Nanobody edits against the Hpt domain protein of Marinomonas

Target, the Hpt domain protein from Marinomonas (possibly one domain of it): MTSTAKQFDYHDFKWRLGENTELMKVVVSEFLNEAYSFLEAIEDEVTAKNWNQVAPLAHKVKGASSEVSSLYLPSLAKKLELAARDELVDEVLLYKADLKKHFDALAEEMRVEFDL
Starting binder, a nanobody, numbered sequentially along the chain: QVQLVESGGGSVQAGGSLRLSCAASGRPFSLYASAWFRQAPGKERENVAVIFAEDADTYYAESVKGRFTISRDNAKNTVYLQMNSLKPEDTAVYYCAAVYRELDGSGEPVLLLYWGQGTQVTVSS

A model of the two together, with the target as the first chain:
């Protein structure tokens, strides 16, 4: 069953950027490239079992996604950060997968919204 | 409180150059991005250029690519717009803007935009 899901708080993001959709588009473009890069790095570090490197990458995803008013990524990134810090491997794998899934949904929604 | 002060506006003939400056005060350490906007009479304000603080990555509107250059001097907390090959269509009030990282009530980072008061650029044919 598909609902009208929102992946980010569009109106909060717009208000904070002075009601300027051109600037929102530029910021979103930067965010998508940056977050994708962090998620790919997380994949690499998980494969290498470098838990010390997964946690700070997850922290960066949390901060970046908060800046664009993402509804779901900050909490998932926080869970991944804590799981990696504690070296809870099964939880790392679970939250990594959930984070990627929600990032893909957010990215699709943002690309449609801002014609990217 | 962030204050942005533009300078460098004026009148030039088509083909000429101007350099705009925007000095920021009040919040030197949480800058996310600096930007220039412009508003021509009867038109909506439009983004001209953006420079990101972290990596100095830049964005330009198609109408100014190759003619305008945004840059920043971190030591002076000042952003510049070098405008070359100016056209009458570039006539507008130019606004400096800055986006800062703030914390919301939950301690999460958010972005917040601040505006300067604008400086007039007039390009005559």
């Amino acid at each position: 069953m598909t609902s009208t899901a929102k992946q980010f708080d569009y109106h909060d993001f717009k208000w904070r950027l002075g009601e300027n959709t051109e600037l929102m588009k530029v910021v979103v473009s930067e965010f998508l490239n940056e977050a994708y890069s962090f998620l790919e790095a997380i994949e690499d570090e998980v494969t290498a079992k470098n838990w010390n490197q997964v946690a700070p990458l997850a922290h960066k995803v949390k901060g970046a996604s908060s800046e664009v008013s993402s509804l779901y990524l900050p909490s998932l990134a926080k869970k991944l950060e804590l799981a990696a810090r504690d070296e809870l491997v099964d939880e790392v794998l679970l939250y990594k997968a959930d984070l990627k899934k929600h990032f893909d949904a957010l990215a699709e929604e943002m690309r449609v919204e801002f014609d990217l | 409180q962030v204050q942005l002060v533009e300078s460098g506006g004026g009148s030039v003939q088509a083909g000429g150059s101007l350099r705009l400056s925007c000095a920021a005060s009040g919040r030197p350490f949480s800058l996310y991005a600096s930007a220039w906007f412009r508003q021509a009479p009867g038109k909506e304000r439009e983004n001209v250029a953006v420079i990101f603080a972290e990596d100095a990555d830049t964005y330009y509107a198609e109408s100014v690519k190759g003619r305008f250059t945004i840059s920043r001097d971190n030591a002076k907390n000042t952003v510049y717009l070098q405008m070359n090959s100016l056209k009458p269509e570039d006539t507008a009030v130019y606004y400096c803007a800055a986006v800062y990282r703030e914390l919301d009530g939950s301690g999460e980072p958010v972005l917040l935009l601040y505006w300067g008061q604008g400086t007039q650029v007039t390009v005559s044919s």

The structures and binding outcomes below were all computed; none was measured in an experiment.

1. The first mutant carried two edits, F29S in CDR1 and S106G in CDR3, and was compared with the starting design. It ranked better, so both edits were carried forward into the reference. Neither residue touched the target before or after. Elsewhere in the binder, the backbone of P109 gained an H-bond to target S66, while E108 lost its own H-bond to S66 and L113 no longer packed against L23. These mixed shifts don't explain the gain, and the two edits can't be separated.

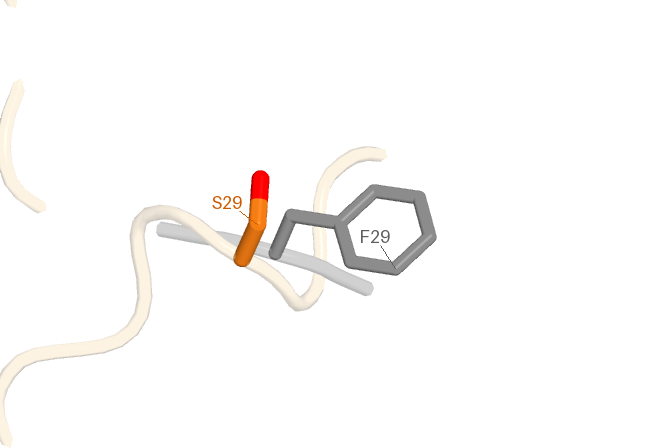
The F29S edit, with the old side chain in gray and the new one in orange; target residues would be blue, but none is close enough to be drawn. In every panel, a dashed line is a polar contact in that particular model; the description keeps to bonds found in a majority of the models.

2. Next came E54R in CDR2 with R101T and L112N in CDR3. Computed binding went up, and all three edits joined the reference. E54 had sat near target E34, two negative charges together; R54 formed a salt bridge with E34 instead. At 101, the arginine's salt bridge with E67 gave way to a threonine H-bond to the same glutamate, with packing kept. At 112, leucine's packing on R16 became an asparagine H-bond. The charge reversal at 54 probably helped, but no mutant tested it apart from the other two edits.

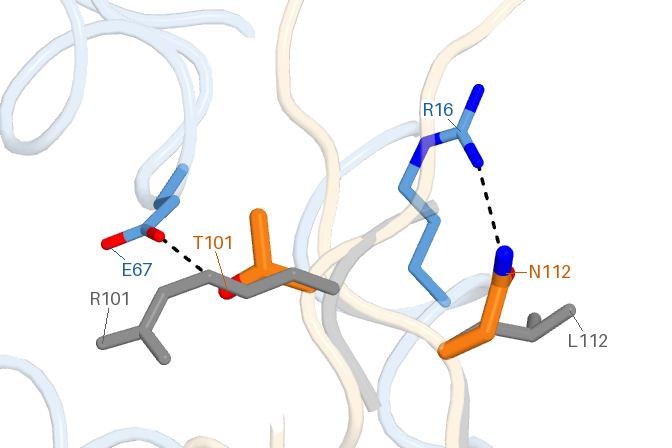
The R101T and L112N edits beside target residues R16 and E67.

3. This mutant combined F52V in CDR2 with V110A in CDR3. It ranked level with the reference, which stayed as it was. F52 had packed on target V26, V27 and E30; the smaller valine kept only E30. A110 still packed on R16, as V110 had. F37 lost its contact with L23, but V50 reached L23, R54 added a salt bridge with E30, and Y59 an H-bond to E30. Those new contacts may have offset the lost packing.

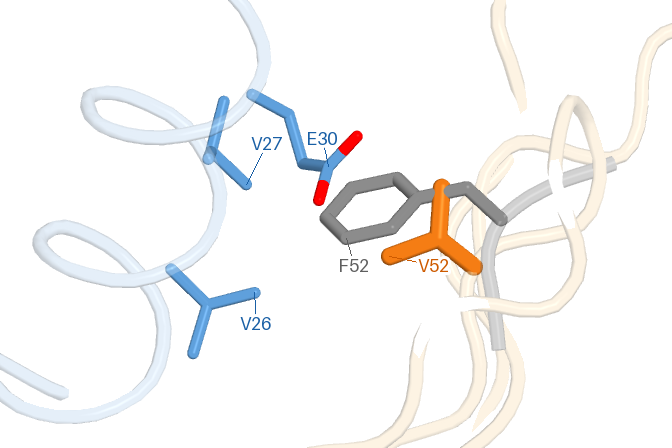
The F52V edit beside target residues V26, V27 and E30.

4. F52D was paired with N112F, in CDR2 and CDR3. The predicted effect was strongly negative, and neither edit was kept. D52 lost the two valines and put a negative charge close to target E30. F112 packed on R16 where N112 had formed an H-bond, and Y59 lost V26. An acidic group beside a glutamate is a likely part of the problem, though the change at 112 may have contributed.

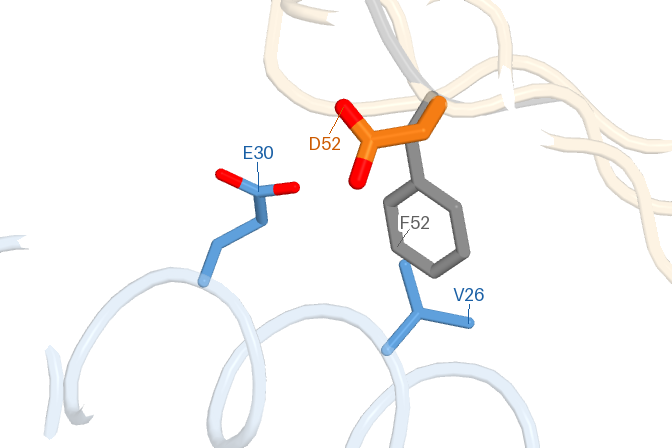
The F52D edit beside target residues V26 and E30, with the old binder laid onto the new pose.

5. F52R and D57K, both in CDR2, were tried together. The mutant was expected to be a weaker binder, and the reference was unchanged. R52 made a salt bridge with E30 but gave up V26 and V27. K57 had no steady contact, although replacing D57 removed a negative charge from near E30. Y32 also lost E67, and V50 swapped V26 for L23. One reading is that the new charge pairing did not repay the lost hydrophobic packing.

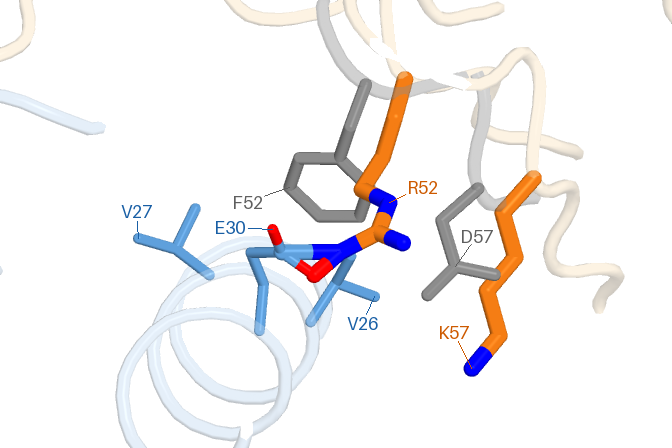
The F52R and D57K edits beside target residues V26, V27 and E30.

6. A53V was a single edit in CDR2. Predicted binding hardly moved, and the reference kept its alanine. Neither side chain made a steady contact with the target, and no other contact changed. The result fits a position where a slightly larger hydrophobic side chain is simply out of the target's reach.

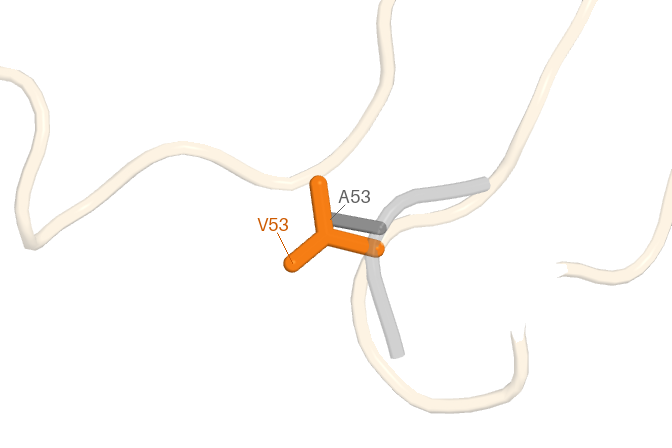
The A53V edit, with no target residue close enough to be drawn.

7. Y32P in CDR1 was joined by D57E in CDR2. This mutant ranked far worse, and the reference stood. Y32 had packed on target V27 and E67; P32 held neither. E57 kept the negative charge of D57 and made only marginal contact with E30. Loss of the aromatic ring's packing is a plausible cause, but the pair leaves the share of each edit open.

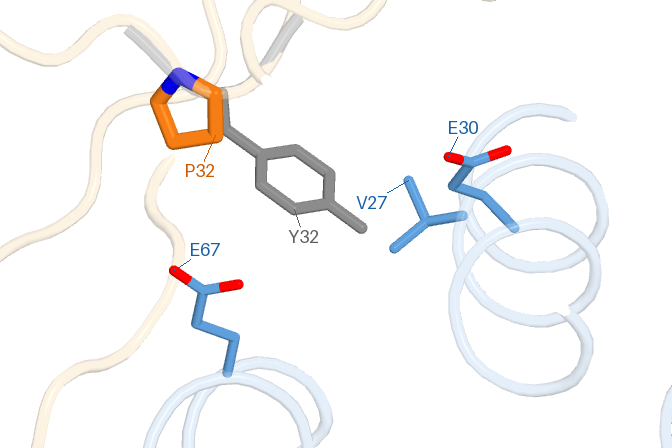
The Y32P edit beside target residues V27, E30 and E67.

8. L113K, in CDR3, was tested alone. It was expected to reduce affinity severely, and leucine was retained. L113 had packed on target L17 and L23, while its backbone shared H-bonds with the backbone of R16. For the lysine version the model did not settle on a trustworthy pose, so its contacts can't be compared. A likely reason is that a charged side chain is a poor replacement for leucine between two target leucines.

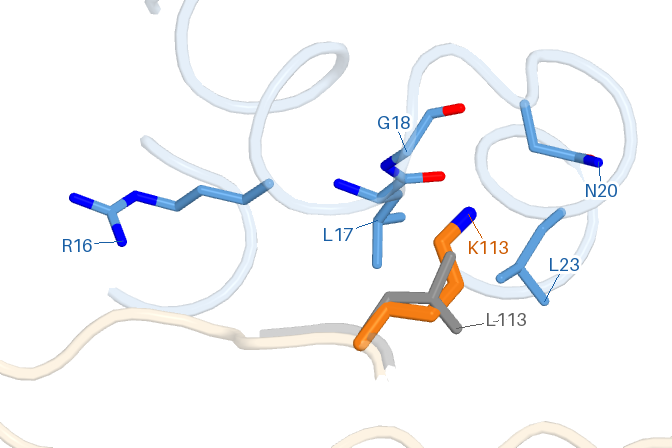
The L113K edit beside target residues R16, L17 and L23, with the variant laid onto the earlier design's pose.

9. D57N, in CDR2, was another single edit. The mutant ranked better, and N57 entered the reference. D57 had placed a negative charge close to target E30; N57 formed an H-bond to that same glutamate. Since nothing else was edited, the predicted gain belongs to this substitution. Removing the charge repulsion while keeping a polar side chain probably accounts for it.

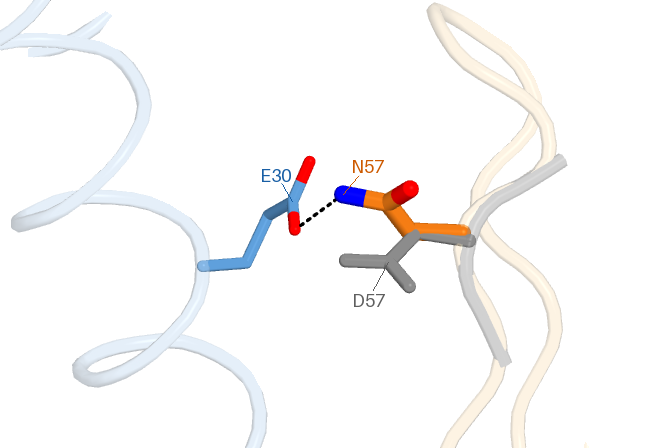
The D57N edit beside target residue E30.

10. F52R returned, this time with R54Y, also in CDR2. Computed binding went down sharply, and the reference was not changed. R52 again paired with E30 and lost both valines. Y54 made no steady contact, whereas R54 had formed salt bridges with E34 and E67. N57 also lost its H-bond to E30. The missing positive charge at 54 may well have hurt, but the edit at 52 came with it.

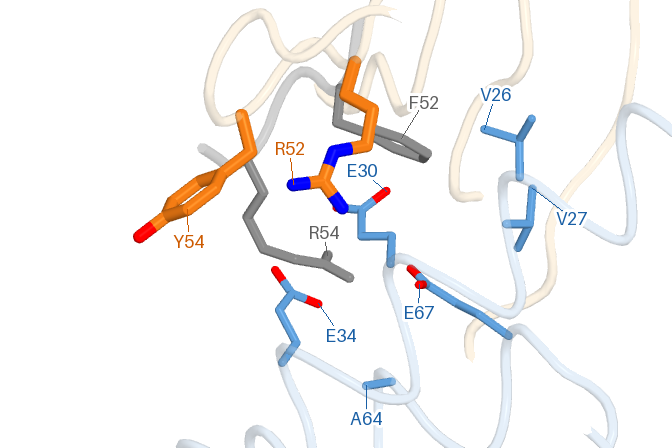
The F52R and R54Y edits beside target residues V26, V27, E30, E34 and E67.

11. Three edits were combined: Y32F in CDR1, F52L in CDR2 and D104V in CDR3. The predicted effect was negative, and large; none was adopted. F32 kept the packing on V27 and E67. L52 held E30 but lost V26 and V27, and V104 lost a marginal contact with R16. Elsewhere, R54 lost its salt bridge with E67 and N57 its H-bond to E30. The lost polar contacts may matter, but no single edit can be blamed.

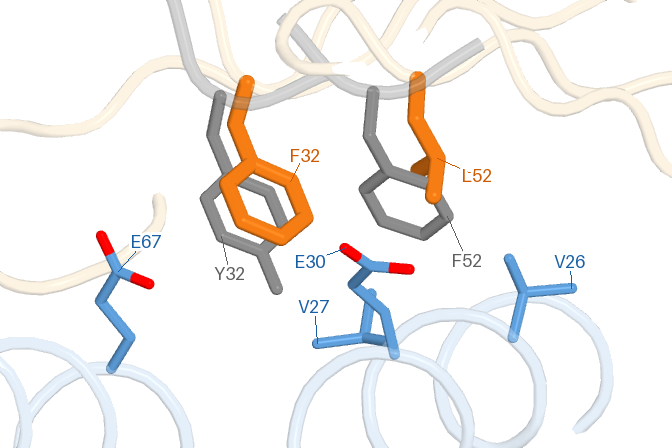
The Y32F and F52L edits beside target residues V26, V27, E30 and E67.

12. F52Q and Y59F, both in CDR2, made up this mutant. It ranked far below the reference, which was left alone. Q52 still packed on E30 but not on the valines, while F59 packed on V26 just as Y59 had. F37 lost L23, and R54 lost its salt bridge with E67. A polar side chain at 52 is probably a poor match for the two valines, though Y59F can't be excluded.

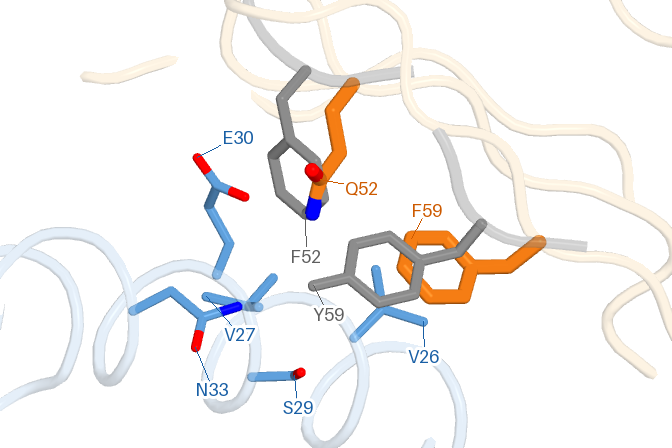
The F52Q and Y59F edits beside target residues V26, V27 and E30.

13. Y59T was tried on its own in CDR2. The mutant came out about even with the reference, and Y59 stayed. The tyrosine had packed on target V26; the smaller threonine only grazed it. That contact therefore seems to contribute little to the prediction.

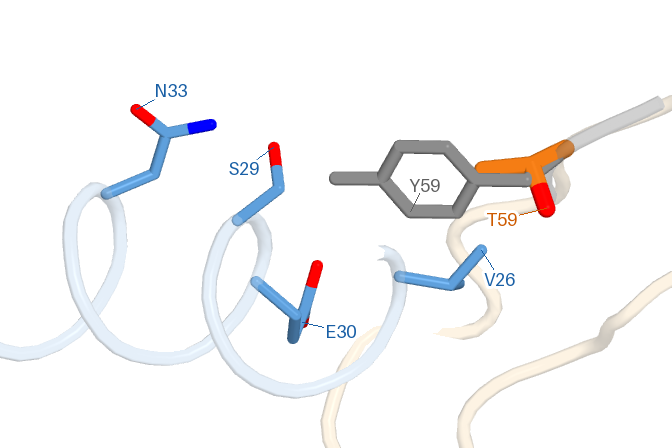
The Y59T edit beside target residues V26 and E30.

14. Y32R in CDR1 was combined with T101N and N112L in CDR3. This was predicted to be a much weaker binder, and the reference held. R32 formed salt bridges with E34 and E67 but no longer packed on V27. N101 repeated T101's H-bond and packing at E67. L112 lost the H-bond to R16, and R54 lost its salt bridge with E67. Two arginines may have been competing for the same glutamate, but with three edits the cause stays uncertain.

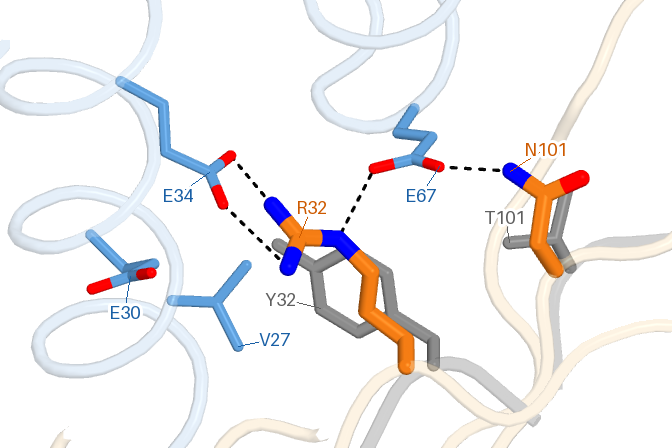
The Y32R and T101N edits beside target residues V27, E30, E34 and E67.

15. N112Y was a lone edit in CDR3. No real change in affinity was predicted, and asparagine stayed in the reference. N112 had formed an H-bond to R16; Y112 packed on R16 and W15 instead. P109 gained packing on G63, while L111 lost L17. The aromatic packing may simply have made up for the lost H-bond.

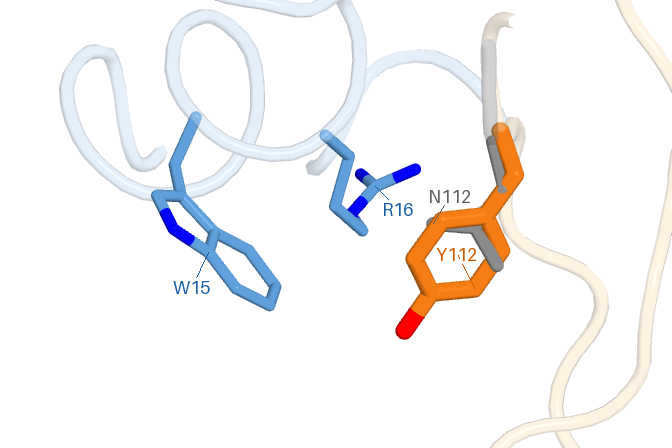
The N112Y edit beside target residues W15 and R16.

16. V50T in CDR2 came with D104E and L111Y in CDR3. The mutant ranked far worse, and all three edits were dropped. T50 still packed on V26, and E104 touched R16 as lightly as D104 had. Y111 exchanged L17 for V27 and added an H-bond to E67. Meanwhile Y32 and R54 both lost E67, and P109 lost its backbone H-bond to S66. Bulkier Y111 may have disturbed its neighbors, but that is not isolated.

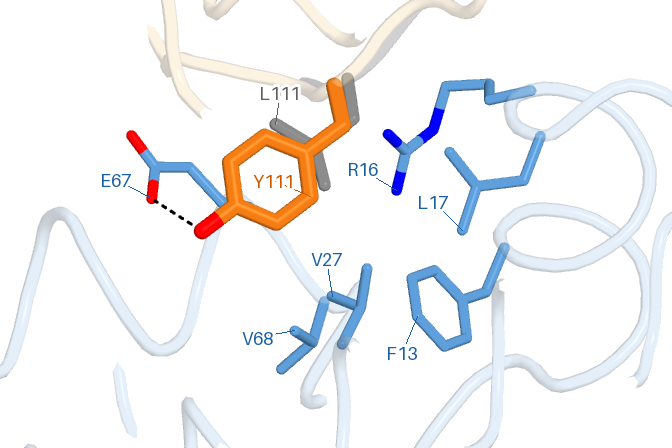
The L111Y edit beside target residues L17, V27 and E67.

17. Y59W in CDR2 was paired with V99P in CDR3. It was expected to bind far more weakly, and neither edit was taken up. W59 left V26 and only brushed E22, while P99 made light contact with L17 and L23 where V99 had packed on L17. F52 lost V27 and E30, and R54 lost E67. Weaker hydrophobic packing is a plausible cause, with no way to divide it between the edits.

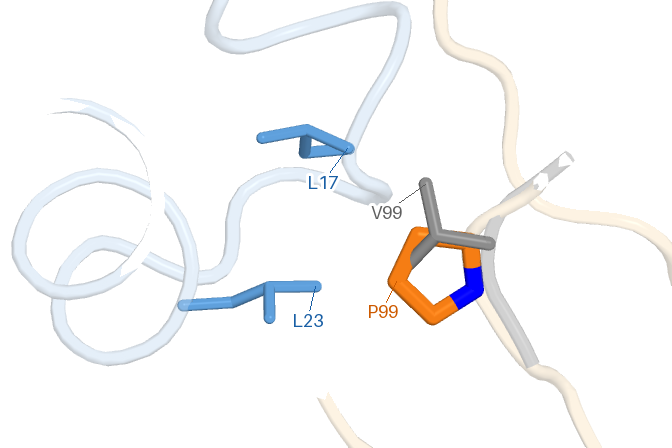
The V99P edit beside target residues L17 and L23.

The best design overall was the reference set by D57N, which carries F29S, S106G, E54R, R101T, L112N and D57N. It ranked far better than the starting design.

Final binder: QVQLVESGGGSVQAGGSLRLSCAASGRPSSLYASAWFRQAPGKERENVAVIFARDANTYYAESVKGRFTISRDNAKNTVYLQMNSLKPEDTAVYYCAAVYTELDGGGEPVLNLYWGQGTQVTVSS

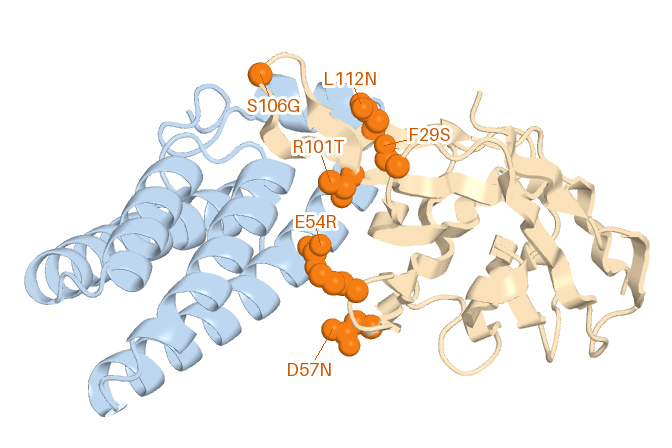
The whole final complex, with the target pale blue, the binder pale orange and the side chains that differ from the start shown as orange spheres.

What this target wants from a binder

The predictions favor a binder that covers a hydrophobic patch (L17, L23, V26, V27) and answers the glutamates around it (E30, E34, E67) with positive or neutral polar groups.

The clearest lessons come from single edits. Position 113 favors leucine over lysine, and position 57 favors asparagine over aspartate. Y59T, N112Y and A53V changed little, so those positions look tolerant of the changes tried.

Other lessons keep their doubt. Arginine at 54 suits E34 and E67, and its arrival coincided with a gain, but always in company. At 52, phenylalanine covers V26 and V27; valine was tolerated alongside V110A, while mutants with aspartate, arginine, glutamine or leucine there all ranked lower, each with other edits. Tyrosine at 32 is the safe choice, since proline, phenylalanine and arginine appeared only in much poorer combinations. Threonine at 101 keeps an H-bond to E67.

Avoid acidic side chains facing the glutamates, and charge in place of L113. D55 still sits close to E30 and was never edited, which makes it a reasonable place to test a neutral residue.